# Reviewing a nanobody against ribosomal protein uS17m

A loop serine stands out on the target, where the starting binder meets it with hydrogen bonds and an aromatic ring. Nearby, the target's strands offer a largely hydrophobic surface. The target is small ribosomal subunit protein uS17m from Schizosaccharomyces, and the binder is a nanobody.

Target sequence: MKLNYVGIVISRAMPKTAKVRVAKEKFHPVVKKYVTQYQNYMVQDDLNCNVGDAVTIQPCRPRSATKRFEIIKILSTANRMSPASEISKE

Starting nanobody: QVQLVESGGGLVQAGGSLRLSCVVSGSVSRILREGWYRQAPGKQRELVAAILMGGILYYVDSVKGRFTISKDNAKKTVYLQMNSLKPEDTADYFCNLNYLGYGFHDVWGQGTQVTVSS

Structure prediction before any mutation:
């Protein structure tokens, strides 16, 4: 089962490690609506992403106590040169 | 469906100010990044300022303290207040929106020219 998330890189404080923020929708049983909740993941960054990049992350074998995800794709980069872009499907 | 319309560009003297506006039309959910990019002649496009998911602000070093990004959710508008403008700020400025709907969406405006004369 694939549990890929799309998020935004919000920091890169450690080598080959990025913090990626993911927006999740969670059903609120009292309000009976979906609400947006944010979750931060510490992820393996072998693609050397920049803060602000939109990325896809997927589960990987644990690299540390907190690093259970890795970046597999940059969807939109902070240094993008052209508005013409390809949306990759996996 | 989602469109971005920029305004506010123009010619301004060094030291002056401009405020760029980007009106978002259409329905969006789970916004990842709302940002302003710029591209000067002969240079690569660069991210200037962004509101990252959850309200985290980003600025490129060359504009810190001079530019301010903000948004008005009621008007569905993203602003870039540019103060203390310099000739090196001359560029086409583009509004950009990344959001999740059915899949990942990367939407761009047509751009607005900012020219800063010395």
């Amino acid at each position: 089962m694939k549990l890929n998330y799309v998020g935004i890189v919000i920091s890169r404080a450690m080598p080959k490690t990025a913090k990626v923020r993911v927006a999740k929708e969670k059903f609120h049983p009292v309000v009976k609506k979906y609400v947006t909740q944010y979750q931060n993941y510490m992820v393996q960054d072998d693609l050397n992403c920049n803060v602000g990049d939109a990325v896809t992350i997927q589960p990987c074998r644990p690299r540390s106590a907190t690093k259970r995800f890795e970046i597999i794709k940059i969807l939109s980069t902070a240094n993008r040169m052209s508005p013409a872009s390809e949306i990759s499907k996996e | 469906q989602v469109q971005l319309v920029e305004s506010g560009g123009g010619l301004v003297q060094a030291g002056g100010s401009l405020r760029l506006s980007c009106v978002v039309s259409g329905s969006v959910s789970r916004i990842l990044r709302e940002g302003w990019y710029r591209q000067a002649p002969g240079k690569q496009r660069e991210l200037v300022a962004a509101i990252l998911m959850g309200g985290i602000l980003y600025y490129v070093d060359s504009v810190k303290g001079r530019f301010t990004i903000s948004k008005d959710n009621a008007k569905k508008t993203v602003y870039l207040q540019m103060n203390s403008l310099k000739p090196e700020d001359t560029a086409d400025y583009f509004c950009n929106l990344n959001y999740l709907g059915y899949g990942f969406h990367d939407v761009w405006g047509q751009g607005t020219q900012v020219t800063v004369s010395s």

All structures here are computer models, and the effects on binding are predicted from them, not measured. Numbering runs sequentially along each chain, not by an antibody scheme. Each round changes binder residues in the parent, the best design so far, and only improvements are carried forward.

## Round 1: Arg33→Phe

Arg33 in CDR1 hydrogen-bonds to target Ser76 and the backbone of target Gly52. The variant is predicted to bind far less strongly than the parent. It cannot be placed reliably on the target, plausibly because a ring offers no hydrogen-bond donor to that backbone.

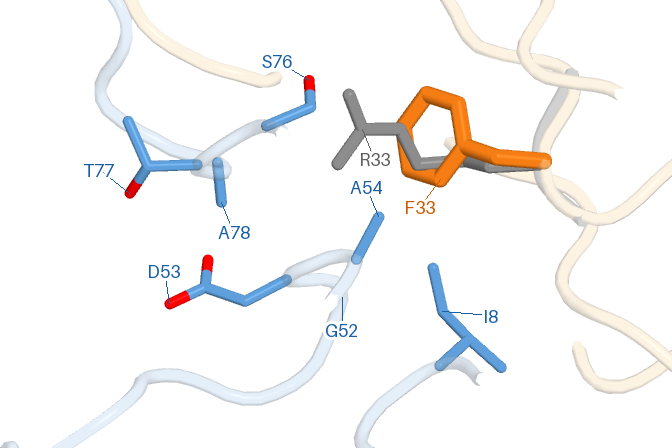
Arg33→Phe is laid onto the parent's pose near target Gly52 and Ser76, with the old side chain gray, the new one orange and target residues blue. Throughout, dashed lines are the polar contacts of just the one model drawn; the discussion ignores those that don't recur across predictions.

## Round 2: Leu57→Phe + Asp106→Glu

Leu57 in CDR2 has no lasting contact, while Asp106 in CDR3 grazes target Ser76. Predicted affinity turns out higher, and both changes enter the parent. Glu106 hydrogen-bonds to Ser76, whereas Phe57 stays unengaged. The longer reach of glutamate may help, but neither change is tested alone.

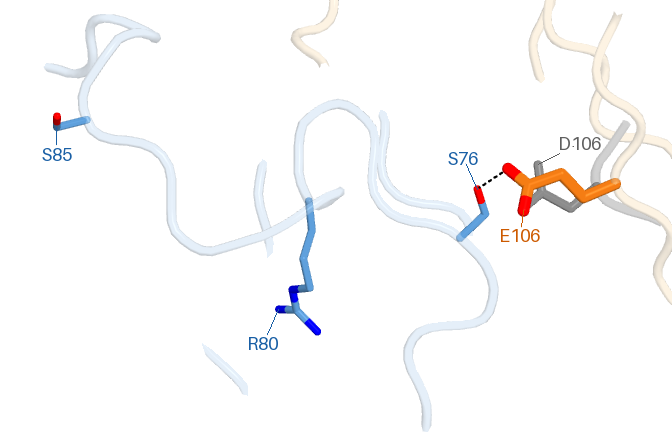
Asp106→Glu is shown with target Ser76, Arg80 and Ser85.

## Round 3: Asn98→Gln + Phe104→Ile

In CDR3, Asn98 hydrogen-bonds to target Ser76, and Phe104 rests against target Ala54, Leu75 and Ser76. The variant's engagement is expected to fade. Gln98 keeps its bond, but Ile104 reaches only Leu75. Binder Arg33 loses its Ser76 bond, and binder Leu47 and Leu52 lose some packing, suggesting a wider loosening.

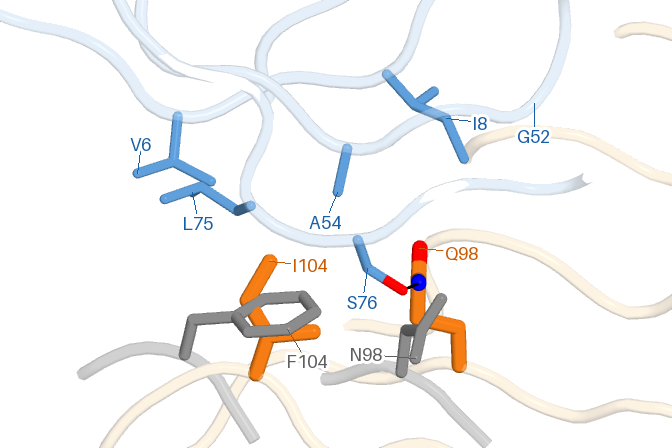
Asn98→Gln + Phe104→Ile appears beside target Ala54, Leu75 and Ser76.

## Round 4: Phe104→Leu

This change alone replaces the ring covering target Ala54, Leu75 and Ser76. It is predicted to make the nanobody bind worse. Leu104 retains only Leu75, so being hydrophobic seems insufficient: the patch probably needs the breadth of a ring.

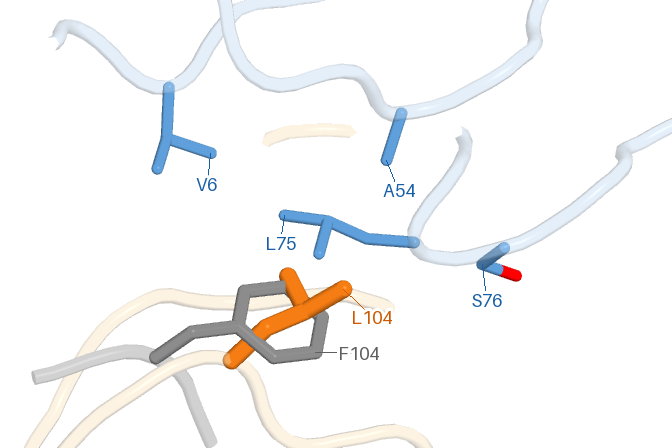
Phe104→Leu is drawn with target Val6, Ala54, Leu75 and Ser76.

## Round 5: Ile56→Leu

Ile56 in CDR2 lies against target Ile10 and Arg21. Set against the parent, the variant is indistinguishable in computed binding, and isoleucine stays. Leu56 touches the same residues, suggesting that this spot tolerates either branching pattern.

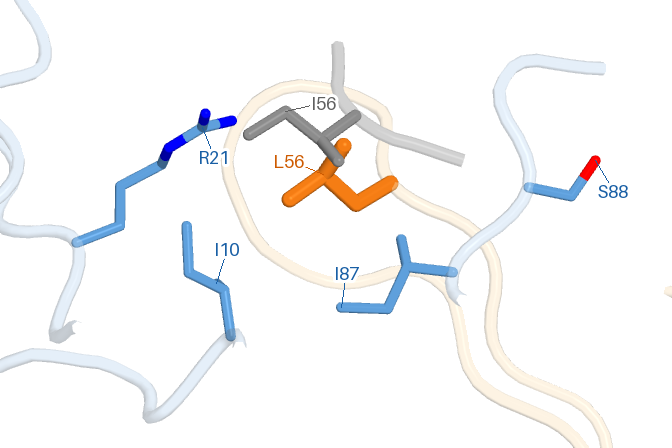
Ile56→Leu is shown beside target Ile10 and Arg21.

## Round 6: Leu32→Pro + Leu100→Val

Leu32 in CDR1 touches target Ile8, and Leu100 in CDR3 touches target Val6. Given both changes, the nanobody is predicted to bind worse. Those contacts survive, but the pose moves: binder Met53 gains target Gly7, while binder Asn98 loses its bond to target Ser76. Proline's constrained backbone or valine's shorter reach could be responsible.

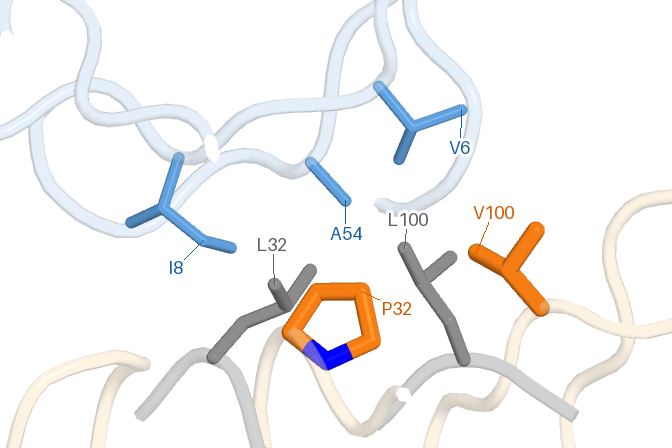
Leu32→Pro + Leu100→Val appears with target Val6, Ile8 and Ala54.

## Round 7: Tyr58→Glu + Glu106→Tyr

Tyr58 in CDR2 leans on target Val51, and Glu106 hydrogen-bonds to target Ser76. The variant is predicted to bind about as strongly as the parent and is set aside. Glu58 still meets Val51, Tyr106 disengages, and binder Leu47 leaves target Ala78. The Ser76 bond may be dispensable here, unless the changes offset each other.

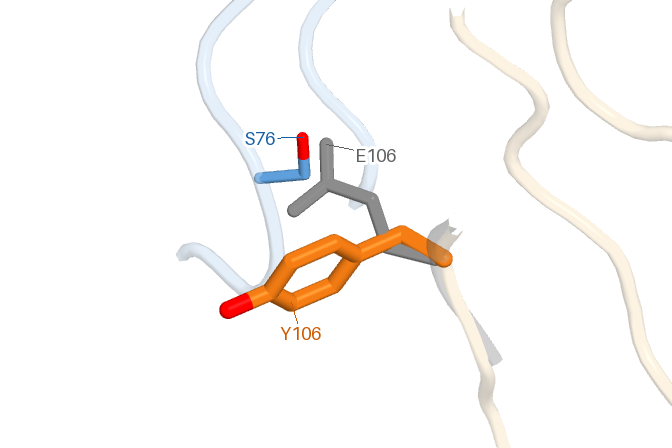
Glu106→Tyr is drawn near target Ser76.

## Round 8: Leu100→Gly + Phe104→Tyr

Leu100 covers target Val6, while Phe104 spans target Ala54, Leu75 and Ser76. Modelled affinity comes out lower. Tyr104 holds Ala54 and Leu75 and hydrogen-bonds to Ser76, but Gly100 gives up Val6. Lost packing, a more flexible loop or the cost of burying a hydroxyl could each contribute.

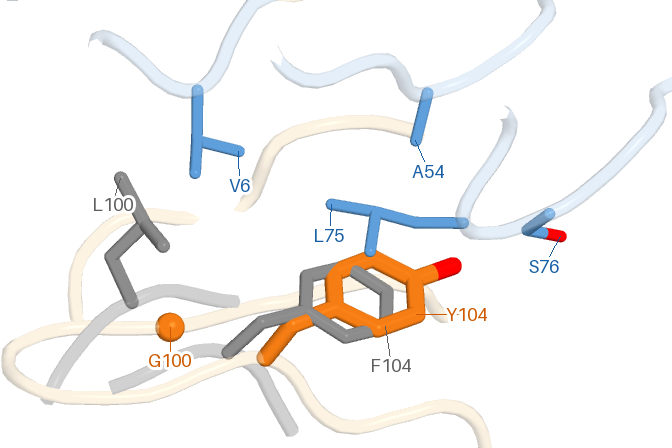
Leu100→Gly + Phe104→Tyr is shown with target Val6, Ala54, Leu75 and Ser76.

## Round 9: Gly54→Trp + Phe104→Tyr

Gly54 in CDR2 only brushes target Arg21 and Tyr38, and Phe104 sits on target Ala54, Leu75 and Ser76. Engagement is predicted to weaken. Trp54 packs against and hydrogen-bonds to Tyr38, but both Tyr104 and binder Asn98 lose Ser76. Tyrosine at 104 is common to this setback and the previous one, which makes it suspect without isolating it.

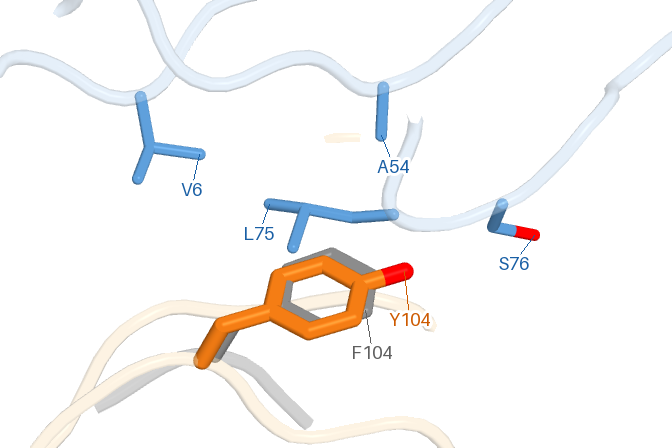
Phe104→Tyr appears beside target Ala54, Leu75 and Ser76.

## Round 10: Arg30→Asn + Met53→Leu + Tyr58→Asn

Arg30 in CDR1 touches target Glu25, and Tyr58 touches target Val51. Met53 in CDR2 nestles among target Arg21, Val22, Ala23 and Tyr38, with a backbone hydrogen bond to Arg21. The changes make little predicted difference to binding and are not kept.

Leu53 preserves methionine's contacts and adds target Ile8, while Asn30 and Asn58 merely skim the surface. Leucine appears to suit this hydrophobic niche, though gains and losses may cancel.

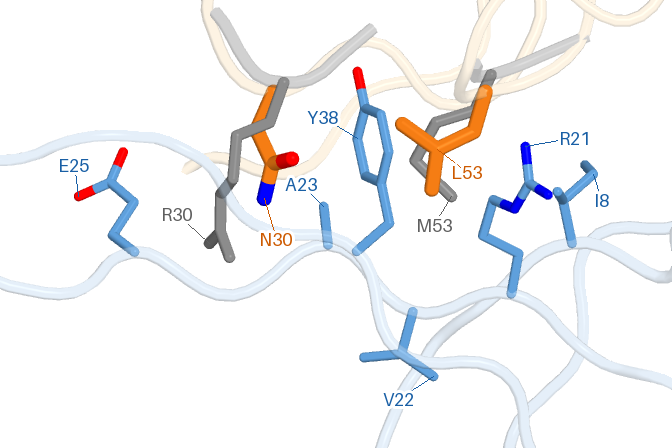
Arg30→Asn + Met53→Leu is drawn with target Ile8, Arg21, Ala23, Glu25 and Tyr38.

## Round 11: Arg33→Lys

Arg33 bonds to the target's Gly52 backbone and Ser76 and touches its Ala78. Compared with the parent, the variant has superior predicted binding, so Lys33 is carried forward.

Lysine keeps the backbone bond and packs against Gly52. The pose adjusts, and binder Glu106 now rests on Ser76 and hydrogen-bonds to the side chain and backbone of target Thr77. Binder Leu47, Leu52 and Asn98 release target Ala78, Gly52 and Ser76, respectively. A smaller positive donor probably preserves the anchor while letting CDR3 settle against the target loop.

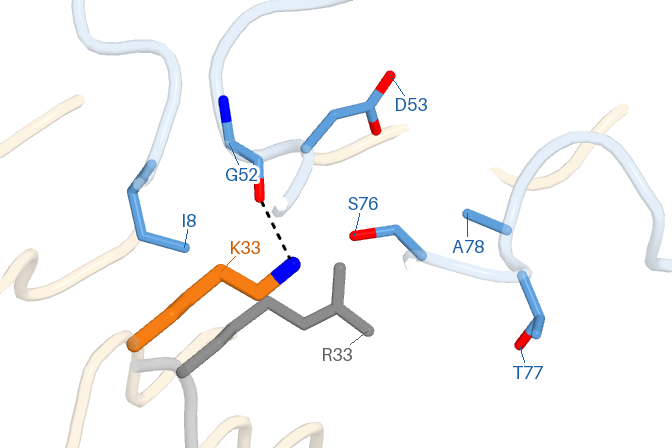
Arg33→Lys is shown with target Gly52, Ser76, Thr77 and Ala78.

## Round 12: Tyr58→Leu

Tyr58 lies against target Val51. With leucine there, the nanobody is expected to bind worse. Leu58 still reaches Val51, but the pose moves and binder Lys33 loses its packing against target Gly52. The cost may be indirect, since glutamate and asparagine at 58 are tolerated in combinations on the earlier parent.

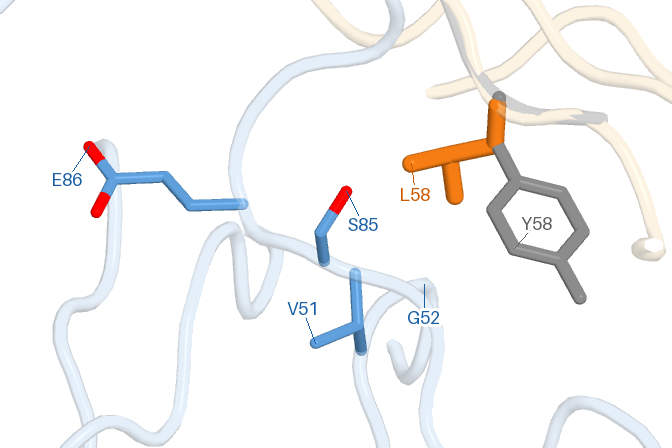
Tyr58→Leu appears near target Val51 and Gly52, with the parent laid onto the new pose.

## Round 13: Glu106→Arg

Glu106 touches target Ser76 and hydrogen-bonds to target Thr77. The variant is computed to bind far less strongly than the parent. Arg106 bonds to Ser76 instead, in a shifted pose. Binder Trp108 loses target Thr77 and Ala78, and Lys33 loses packing, although binder Tyr37 and Phe104 gain contacts. Arginine is bulky and cannot accept hydrogen bonds as glutamate does, which probably disrupts the fit around Thr77.

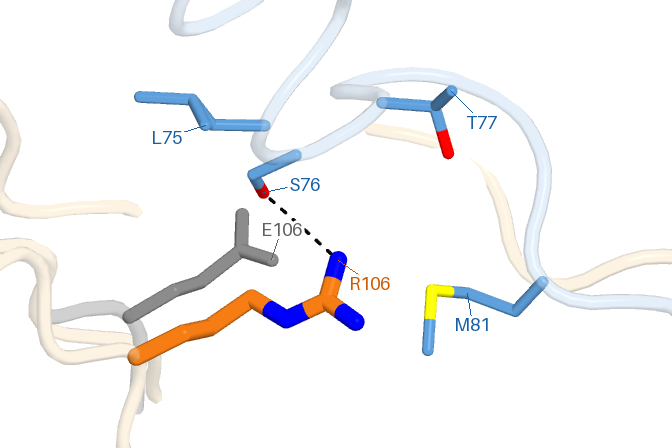
Glu106→Arg is drawn with target Leu75, Ser76, Thr77 and Met81.

## Round 14: Phe104→Val + Glu106→Asp

Phe104 now covers target Ala54 and Leu75, while Glu106 engages target Ser76 and Thr77. Predicted affinity turns out lower. Val104 keeps only Leu75 and Asp106 only Ser76. Binder Leu100 also leaves target Val6, and Trp108 loses its Thr77 bond. Both replacements seem too short, though their effects cannot be separated.

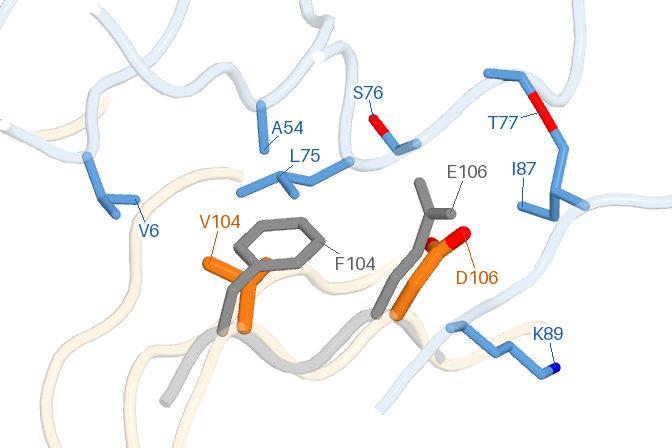
Phe104→Val + Glu106→Asp is shown with target Ala54, Leu75, Ser76 and Thr77.

## Round 15: Leu52→Gly

Leu52 in CDR2 lies across target Ile8 and Ile10. Modelled engagement remains steady, and the parent stands. The glycine makes no lasting contact, but binder Lys33 picks up Ile8, which may compensate.

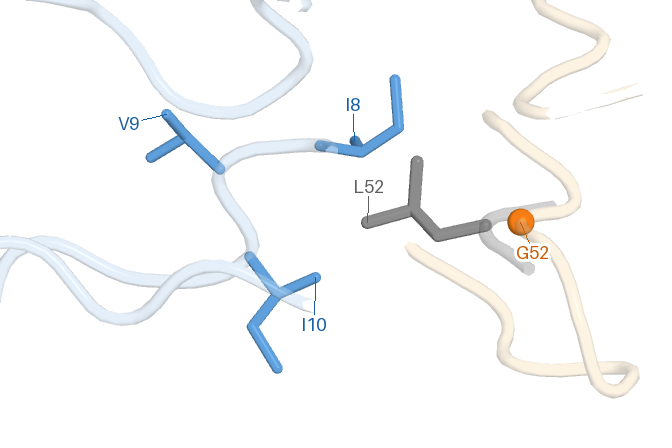
Leu52→Gly appears beside target Ile8, Val9 and Ile10.

## Round 16: Gly54→Lys

Gly54 sits at the fringe of target Arg21 and Tyr38. The change leaves modelled binding about the same and is not retained. Lys54 lies against Tyr38, but a flexible chain at this edge apparently adds little.

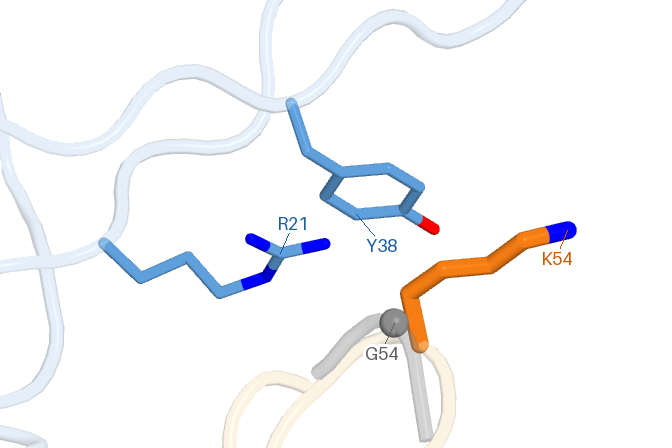
Gly54→Lys is drawn with target Arg21 and Tyr38.

## Round 17: Arg30→Lys + Leu100→Tyr

Arg30 forms a salt bridge with target Glu25, and Leu100 touches target Val6. Predicted binding is hard to tell from the parent's, so neither change stays. Lys30 maintains the bridge and Tyr100 the packing, suggesting that each can fill the old role.

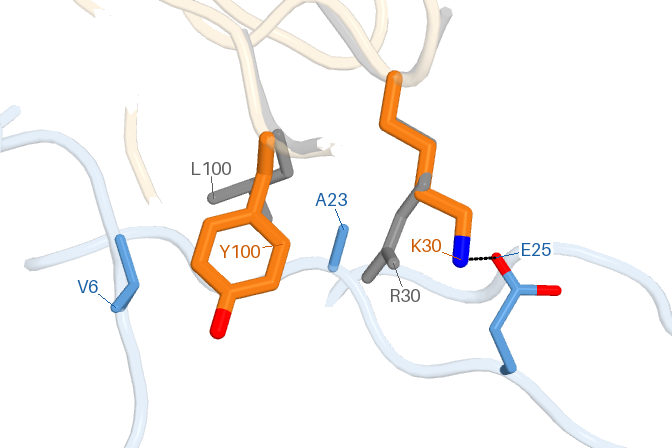
Arg30→Lys + Leu100→Tyr is shown with target Val6, Ala23 and Glu25.

## Round 18: Leu52→Asn + Glu106→Thr

Leu52 contacts target Ile8 and Ile10, and Glu106 holds target Ser76 and Thr77. Given these changes, the nanobody is expected to bind worse. Asn52 keeps only Ile10, and Thr106 bonds to Ser76 instead of Thr77. Packing rearranges elsewhere, and binder Trp108 also loses its Thr77 bond. Because glycine at 52 is tolerated, losing Thr77 is the likelier cause.

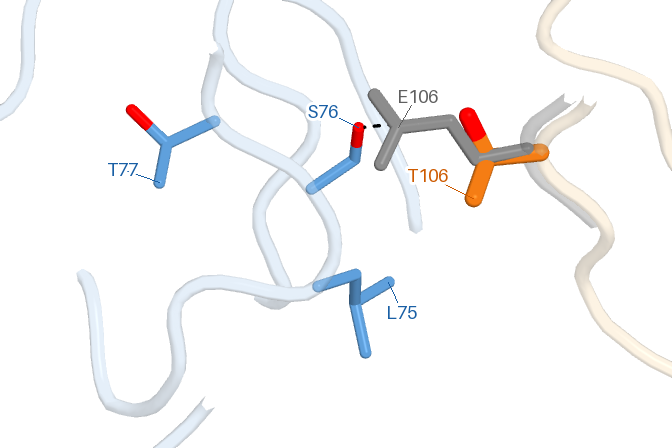
Glu106→Thr appears with target Leu75, Ser76 and Thr77.

## Round 19: Leu52→Phe + Met53→Leu + Ile56→Leu

Leu52 touches target Ile8 and Ile10, and Ile56 touches target Ile10 and Arg21. Met53 fills the niche formed by target Gly7, Ile8, Arg21, Val22, Ala23 and Tyr38. The variant is predicted to bind more strongly than the parent, and all three changes are kept.

Phe52 retains both isoleucines and extends to target Val51 and Gly52, while binder Leu47 also gains Val51. Leu53 keeps the niche except for Gly7, and Leu56 keeps Ile10. The broader ring plausibly drives the gain, as the other changes appear in neutral rounds, but it is never tested alone.

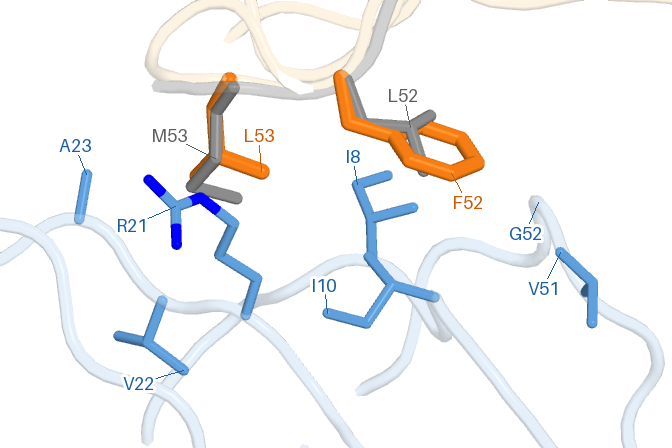
Leu52→Phe + Met53→Leu is drawn with target Ile8, Ile10, Arg21, Val51 and Gly52.

## The resulting design

The best design carries Arg33→Lys + Leu52→Phe + Met53→Leu + Ile56→Leu + Leu57→Phe + Asp106→Glu. It is predicted to bind far better than the start, with a confidently modelled interface.

Final sequence: QVQLVESGGGLVQAGGSLRLSCVVSGSVSRILKEGWYRQAPGKQRELVAAIFLGGLFYYVDSVKGRFTISKDNAKKTVYLQMNSLKPEDTADYFCNLNYLGYGFHEVWGQGTQVTVSS

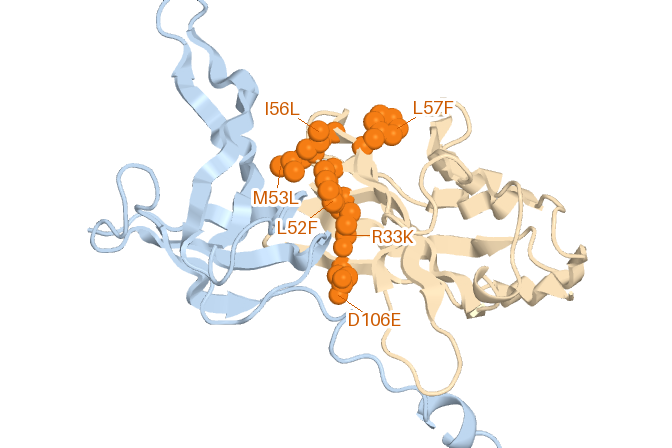
The whole final complex shows the target in pale blue and the binder in pale orange, with side chains that differ from the start as orange spheres.

## What this target wants

The predictions favor a slim hydrogen-bond donor at binder position 33, facing the backbone of target Gly52, with lysine ahead of arginine. In CDR3 they favor phenylalanine at 104 over target Ala54 and Leu75 and, alongside Lys33, glutamate at 106, which joins framework Trp108 in holding target Thr77. Hydrogen bonds to target Ser76 appear replaceable.

Along the target's strands, the models favor hydrophobic CDR2 side chains, with Phe52, Leu53 and Leu56 together covering target Ile8, Ile10 and the niche beside Tyr38. Binder Tyr58 is worth keeping against target Val51. Positions 30, 54 and 100 accept some substitutions without evident gain.

The predictions argue most strongly against phenylalanine at 33 and arginine at 106. They also disfavor smaller aliphatic residues at 104, leucine at 58 and, on the evidence of combined changes only, proline at 32, tyrosine at 104 and shorter side chains at 100 or 106.